User: The target is a putative antitoxin component of a toxin-antitoxin system (TIGR02293 family) from Pseudomonadaceae.

Target sequence: MFTDIFREDAYRTYRLRLEVILHIPIRASDQDIHDLIEAGFPASIVDKLCDNGIISIEARDLIIPLKTLKTRLMLSQRLTVDESDRLFRVAHITAMAGVLFGDSEKAENWLTKSKFRFSDKSPIAMLSTIQGTRRVEEMLVQVAEGLVF

Starting minibinder, 89 residues: MSDYEMALERIKAENKKDGIGLTDKEMKKIAKQAIKAKEARRALPKSKAYKKELKKLKKLVAKIVTEKVSADAAEEFFLFLFDDVVLVP

Structure prediction before any mutation:
């Protein structure tokens, strides 16, 4: 039986997935997460996530252009605030999808496939804006609720 | 354009894109069942009627697509129907 993605068990699983993706402690507050985004994530996280297949090339490119990523890696620089905010949006949605589908590969497949409601854009493509991200969140909730048997 | 006609167009496009090999008759049957699930959901989300029609859709897709391609392809096609037909307003 499916349960709401944000019920206690689902939220814990979401936080575990978020911790694996971004190394954000499970107990981190919203303020702590904001502070981490402002400080900037290490650029190496984006490279590793893409190499491990946790995020798609489409998602990597949305976060930071490849040429810029290579420069940040070479110079041991952190991501900017804006790049880190986009990384967090991608990680957040990836973690939510992971809870829903129970499998990272299935989650990635769903997130990269175009959807009619997004005018044939993928859920990943919608993460370029906060409004698009909220639409993807809403769809994930609808999918979770609609698949309850 | 009716919901059925739109659903059938989306099914035809997905069938061609993924190379599933559905016949016209099979696609029409799938479209009809998907619309039944959509209408039941629209009437009352999470109702027994909706759950019943959704299970029928899942079984129908599994029966047809697993034989033609695979169980994984059947699951992917069911998710496509759910995302792009059943959930669409």
């Amino acid at each position: 039986m499916f349960t709401d993605i944000f019920r206690e068990d689902a939220y814990r699983t979401y936080r575990l997935r978020l911790e694996v993706i971004l190394h954000i402690p499970i107990r981190a507050s919203d303020q702590d997460i904001h502070d981490l985004i402002e400080a900037g994530f290490p650029a190496s996280i984006v490279d590793k996530l893409c190499d491990n297949g946790i995020i798609s090339i489409e998602a990597r490119d949305l976060i930071i252009p490849l040429k810029t990523l290579k420069t940040r890696l070479m110079l041991s620089q952190r991501l900017t605030v804006d790049e880190s905010d986009r990384l967090f949006r991608v990680a957040h949605i990836t973690a939510m999808a992971g809870v829903l589908f129970g499998d990272s590969e299935k989650a990635e497949n769903w997130l990269t496939k175009s959807k009619f409601r997004f005018s044939d854009k993928s859920p990943i493509a919608m993460l370029s804006t906060i409004q698009g991200t909220r639409r993807v969140e809403e769809m994930l909730v609808q999918v979770a609720e609609g698949l309850v048997f | 354009m009716s919901d059925y006609e739109m659903a059938l167009e989306r099914i035809k496009a997905e069938n061609k894109k993924d190379g599933i090999g559905l016949t016209d008759k099979e696609m029409k049957k799938i479209a009809k069942q998907a619309i039944k699930a959509k209408e039941a959901r629209r009437a009352l989300p999470k109702s027994k009627a909706y759950k019943k029609e959704l299970k029928k859709l899942k079984k129908l897709v599994a029966k047809i697509v697993t034989e033609k391609v695979s169980a994984d392809a059947a699951e992917e096609f069911f998710l496509f129907l759910f995302d792009d037909v059943v959930l669409v307003p």

How does this design sit on the target?

Expert: All structures and outcomes here are computed, and none is measured.

The binder's fourth helix supplies much of the interface. Its Phe78, Leu79, Phe82 and Leu87 cover target Phe101, Gln142, Val143, Gly146 and Leu147. Binder Asp83 meets target Trp110, Lys115 and Met139, while binder Arg10, Asp84 and Val88 gather around target Phe116. The third helix lies against target Gly146 and Phe149, and binder Lys46, in a loop, touches target Glu145.

User: What does V85I do?

Expert: This variant is predicted to bind more weakly than the start. Neither side chain at this fourth-helix position keeps a target contact. Elsewhere, binder Tyr50 loses its hydrogen bond to the backbone of target Gly146, and binder Lys55 and Leu87 leave target Phe149 and Val143, respectively. The extra bulk may act indirectly.

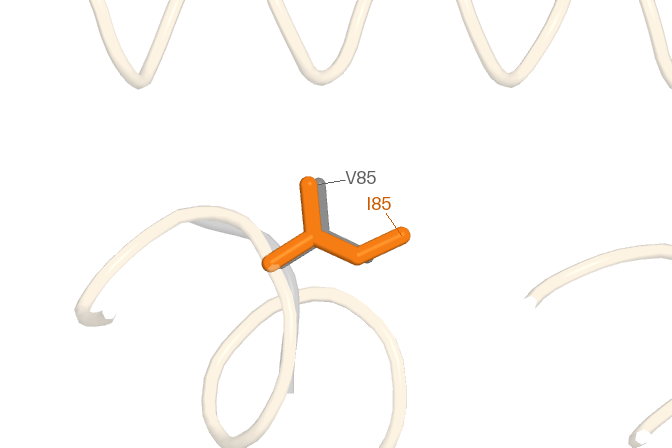
V85I, with the old side chain gray and the new one orange; target residues, otherwise blue, are too distant to appear. Throughout, dashed lines are the polar contacts of just the one model drawn; some don't hold up in repeat predictions, and the text doesn't count them.

User: What about E39K with K55Q?

Expert: The pair is superior by the score and becomes the current lead. Position 39, in the second helix, has no lasting target contact before or after. In the third helix, Gln55 gives up the lysine's contact with target Phe149, which binder Tyr50 now touches. Neither mutation can be credited alone.

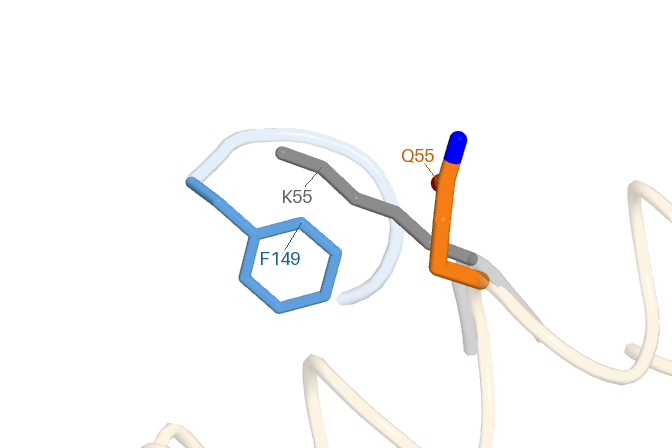
K55Q beside target Phe149.

User: And D18W?

Expert: Predicted binding is weaker than for the current lead. Asp18, in the binder's first helix, forms a salt bridge with target Lys113. Tryptophan removes that charge and finds no steady contact in exchange, which may explain the drop. Binder Tyr50 also loses its hydrogen bond to target Gly146 and its contact with Phe149.

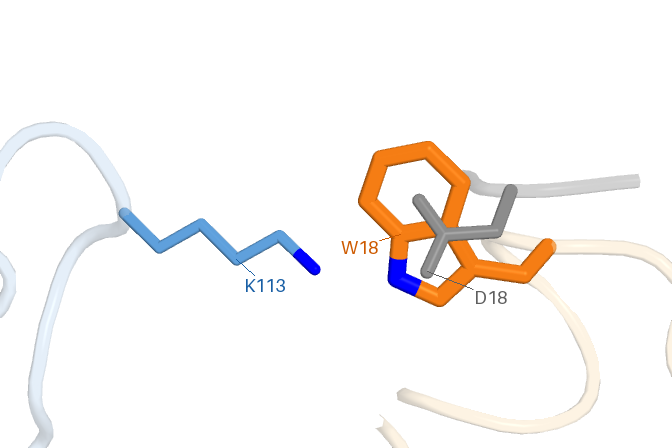
D18W with target Lys113.

User: How does F82L fare?

Expert: It is predicted to bind more tightly, so F82L joins the current lead. Leucine covers the same target residues as phenylalanine: Val143, Gly146 and Leu147. Binder Leu54 now reaches target Gly146, binder Leu79 reaches target Trp110, and the backbone of binder Leu87 hydrogen-bonds to target Arg117. The smaller hydrophobic side chain may let its neighbors settle closer, outweighing binder Tyr50's loss of its Gly146 hydrogen bond and Phe149 contact on the target.

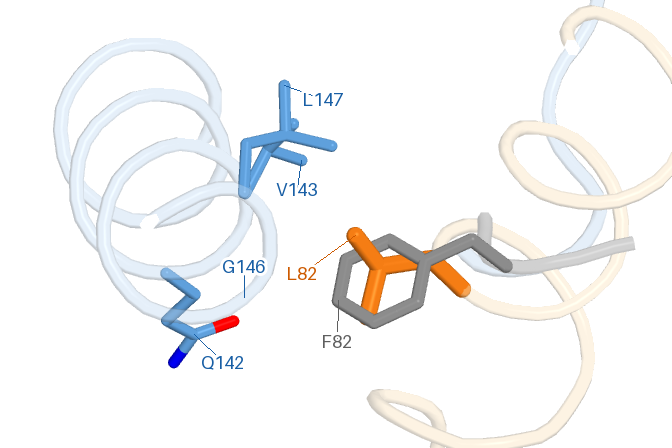
F82L among target Gln142, Val143, Gly146 and Leu147.

User: What happens with D83E?

Expert: The variant is inferior by the score. Binder Asp83 hydrogen-bonds to target Trp110, forms a salt bridge with target Lys115, and rests against both and Met139. Glutamate keeps all this except the packing against Lys115. Its extra length may displace other binder residues, since Glu14 loses its salt bridge to target Lys113, Leu79 leaves Trp110, and Asp84 loses its hydrogen bond to the backbone of target Phe116.

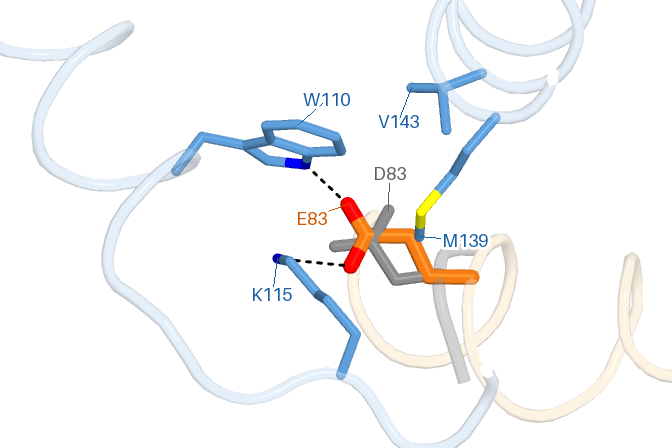
D83E with target Trp110, Lys115, Met139 and Val143.

User: And next door, D84N?

Expert: This one is predicted to bind much more weakly. Asparagine still lies against target Phe116 but lacks the hydrogen bond to its backbone, and binder Val88 leaves Phe116. Meanwhile, binder Tyr50 and Gln55 gain contact with target Phe149, and binder Lys58 hydrogen-bonds to the backbone of target Leu147. These mixed changes do not explain so large a drop.

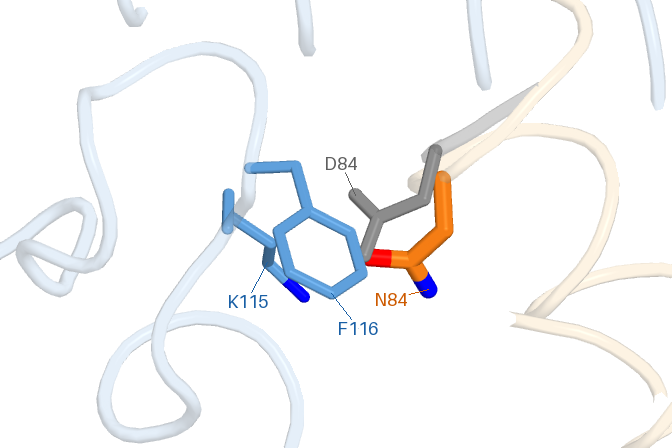
D84N beside target Lys115 and Phe116.

User: What does D83L do?

Expert: It is far inferior by the score. Leucine can make neither the hydrogen bond to target Trp110 nor the salt bridge to target Lys115. The binder shifts, placing Leu83 against target Arg117, Met139 and Val143, while binder Arg10 and Glu14 lose target Phe116 and Lys113. This suggests that the aspartate's polar contacts help hold the binder in register.

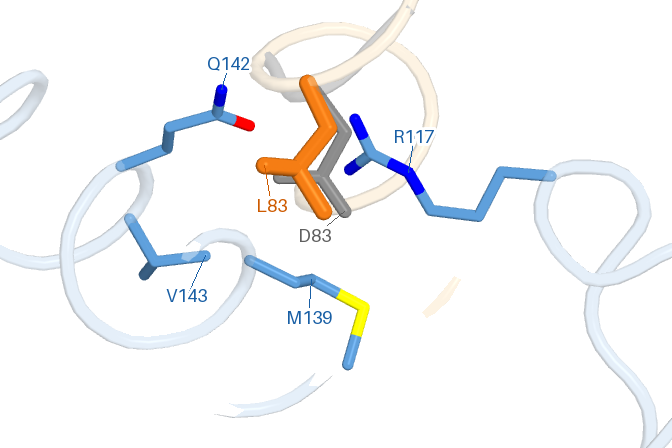
D83L with target Arg117, Met139, Gln142 and Val143, the old binder overlaid on the new pose.

User: How about E14D with R41K?

Expert: Together they weaken predicted binding. In the binder's first helix, Glu14 forms a salt bridge with target Lys113 that the shorter aspartate does not make. Position 41, in the second helix, only grazes target Gln142 as either arginine or lysine. The lost bridge is the visible change, but either mutation could be responsible.

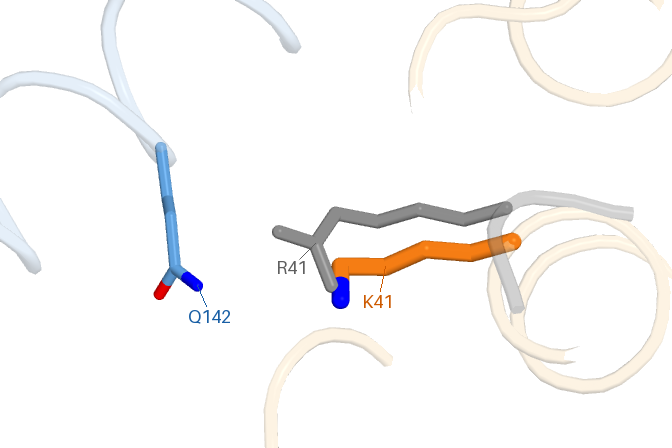
R41K near target Gln142.

User: What about D84S?

Expert: Tighter binding is predicted, and D84S is carried into the current lead. Serine stays against target Phe116 without the backbone hydrogen bond, and binder Lys58 gains a hydrogen bond to the backbone of target Leu147. Binder Glu14 and Val88 lose target Lys113 and Phe116, respectively. Asparagine shares most of these changes with the opposite outcome, so the contacts do not account for the gain. Serine's small size may simply fit better.

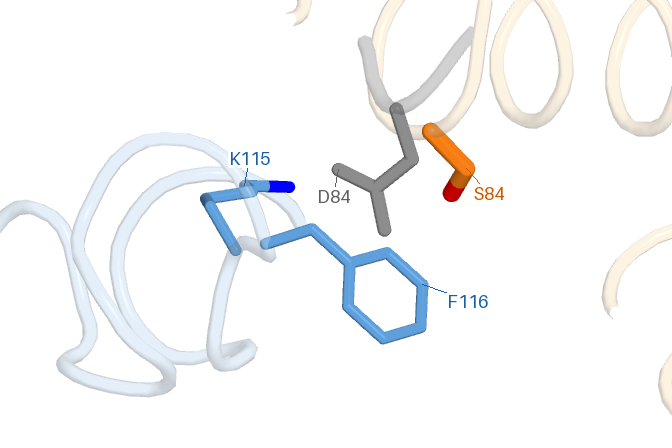
D84S beside target Lys115 and Phe116.

User: And V69A?

Expert: The score is essentially unchanged, and the current lead stays. Neither valine nor alanine at this third-helix position engages the target.

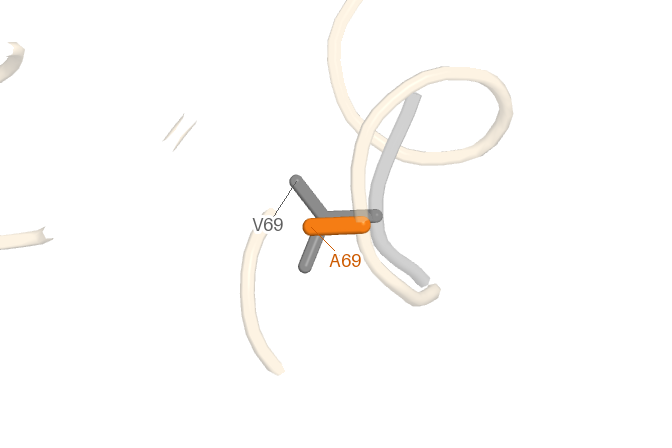
V69A, with no target residue near enough to draw.

User: What comes of S47R?

Expert: The variant is predicted to bind far more weakly. This binder loop position has no stable target contact with either side chain, but neighboring Lys46 loses the salt bridge it makes to target Glu145 in the current lead. Binder Lys51 and Leu82 lose target Phe149 and Gly146, binder Tyr50 picks up target Gln142 and Glu145, and binder Arg41 approaches the like charge of target Arg117. Arginine may disturb how the loop meets the target.

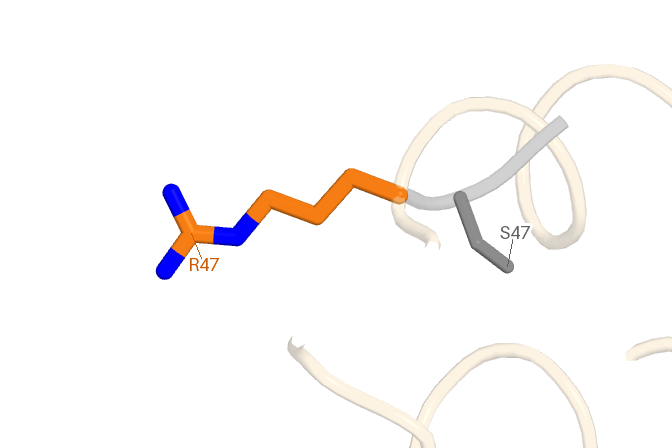
S47R, with no target residue in drawing range.

User: And R10K combined with D83L?

Expert: That combination is far inferior by the score. In the current lead, binder Arg10 rests on target Phe116 and binder Asp83 bonds to target Trp110 and Lys115. The variant cannot be placed reliably, so its contacts are unknown. D83L is damaging alone and is the likelier cause, while the effect of R10K remains unresolved.

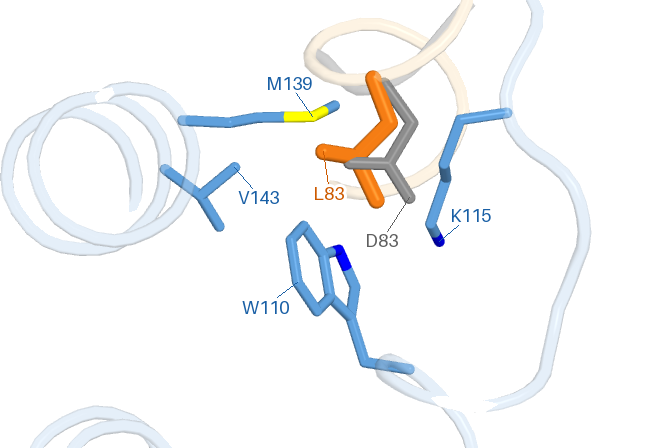
D83L with target Trp110, Lys115, Met139 and Val143, the variant overlaid on the earlier design's pose.

User: How does V69K compare?

Expert: It is about level with the current lead and is not kept. Lysine, like valine and alanine here, finds no steady partner on the target, so the position appears tolerant of size and charge.

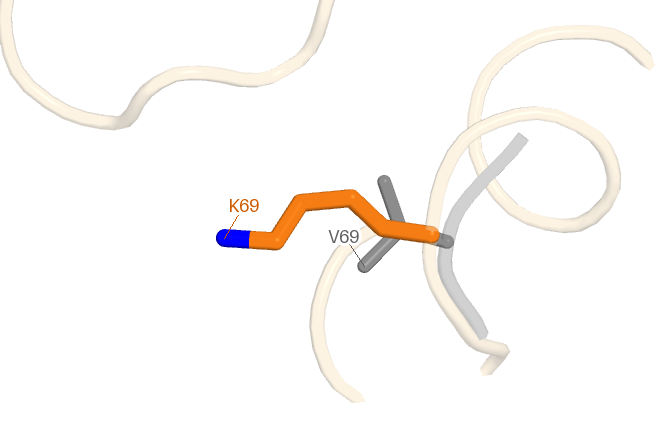
V69K, with no target residue close enough to show.

User: What about S47R with E67K?

Expert: Predicted binding is much weaker. Binder Arg47 only brushes target Glu145, and position 67, in the third helix, has no steady contact either way. Binder Lys46 again loses its salt bridge, and binder Phe78 and Leu79 come off target Leu147 and Trp110. The outcome resembles S47R alone, so E67K need not be involved.

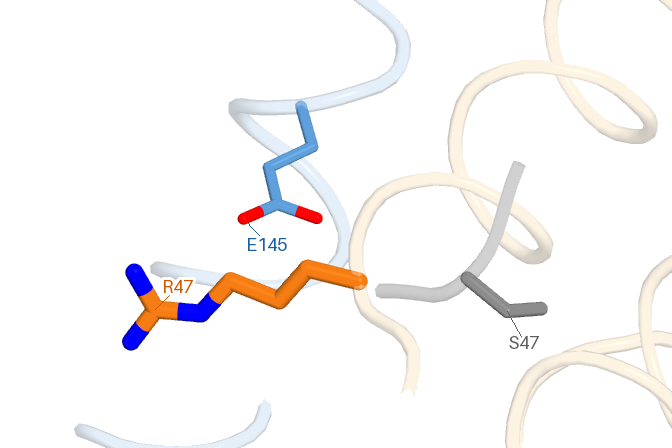
S47R near target Glu145.

User: What does M6Q do?

Expert: It makes little difference to the score and is not carried forward. This first-helix position holds no target contact as methionine or as the more polar glutamine.

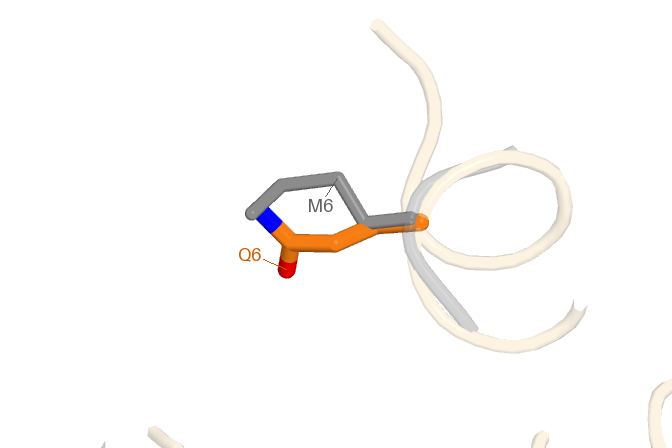
M6Q, with the target too distant to draw.

User: And K46Q with L87E?

Expert: This variant is predicted to bind much more weakly, and its placement is too uncertain to assign contacts. Glutamine removes the charge that binder Lys46 pairs with target Glu145. Glutamate puts a charge where binder Leu87 lies against target Gln142 and Val143. Either could be costly, and their effects cannot be separated.

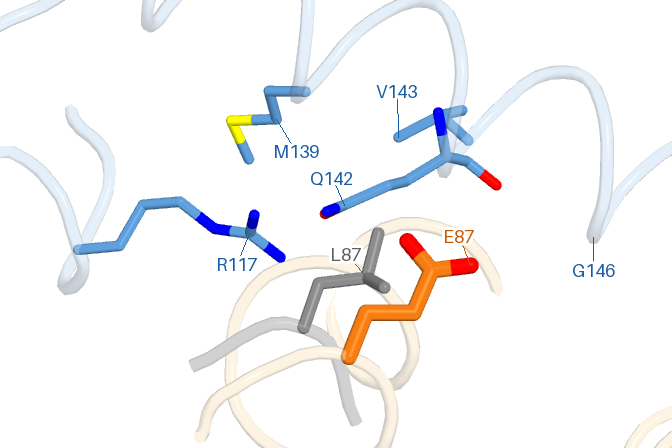
L87E with target Arg117, Met139, Gln142, Val143 and Gly146.

User: How about M1P with M6Q?

Expert: The pair roughly ties with the current lead, which stays. Neither the binder's first residue nor position 6 holds on to the target, before or after.

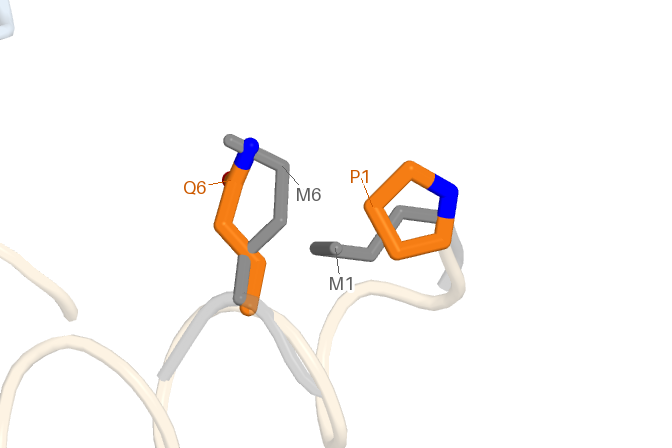
M1P and M6Q, with no target residue near enough to appear.

User: And S47R with D72E?

Expert: By the score, it is far inferior. Binder Arg47 now forms a salt bridge with target Glu145, while binder Lys46 loses its own. Position 72, in the fourth helix, has no steady contact with either side chain. Every S47R variant loses the Lys46 bridge, and this one suggests that a bridge from the adjacent position is no substitute.

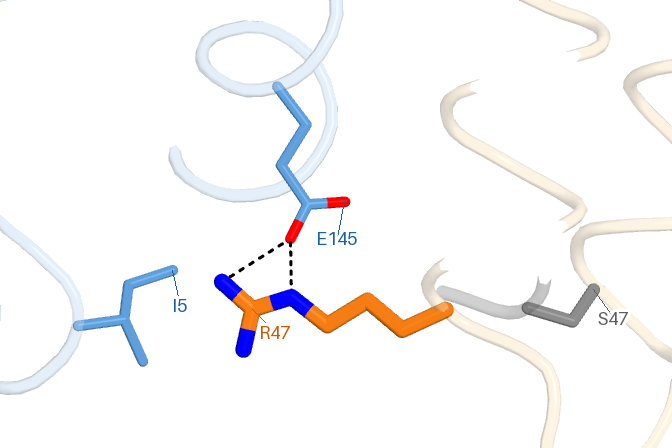
S47R with target Ile5 and Glu145.

User: Which design is best overall, and what does this target want?

Expert: The best carries E39K, K55Q, F82L and D84S. It is far superior to the start by the score, and its interface is predicted with confidence.

Final sequence: MSDYEMALERIKAENKKDGIGLTDKEMKKIAKQAIKAKKARRALPKSKAYKKELQKLKKLVAKIVTEKVSADAAEEFFLFLLDSVVLVP

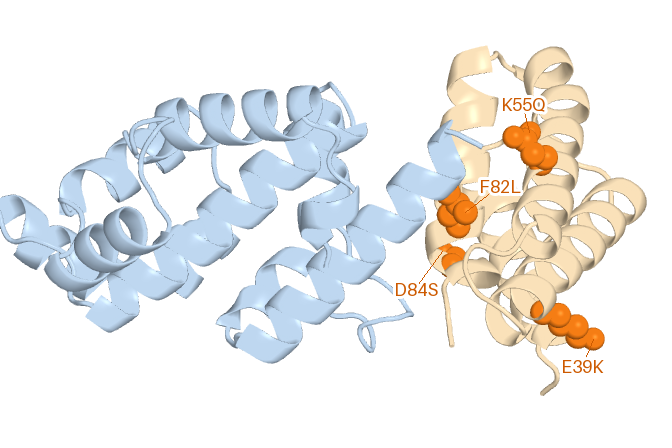
The whole final complex, with the target pale blue, the binder pale orange and side chains that differ from the start as orange spheres.

The predictions favor a hydrophobic face on the binder's fourth helix. Phe78 and Leu82 cover target Gly146 and Leu147, Leu79 meets target Phe101 and Trp110, and Leu87 meets target Gln142 and Val143. Leucine is preferred to phenylalanine at 82. Position 83 favors aspartate, short and negatively charged, to engage target Trp110 and Lys115, and position 84 favors a small serine against target Phe116.

Around this core, binder Lys46 pairs with target Glu145, and binder Arg10 rests on target Phe116. Binder Lys51, Leu54 and Gln55 surround target Phe149, and in this design Gln55 and Lys58 hydrogen-bond to the target backbone at Phe149 and Leu147. Binder positions 1, 6 and 69 tolerate the mutations tried.

The predictions disfavor glutamate or leucine at binder position 83, asparagine at 84, arginine at 47, tryptophan at 18 and isoleucine at 85, as well as the pairs E14D with R41K and K46Q with L87E. They also favor caution beside interface residues, where positions such as 47 and 85 matter despite having no steady target contact in the best design.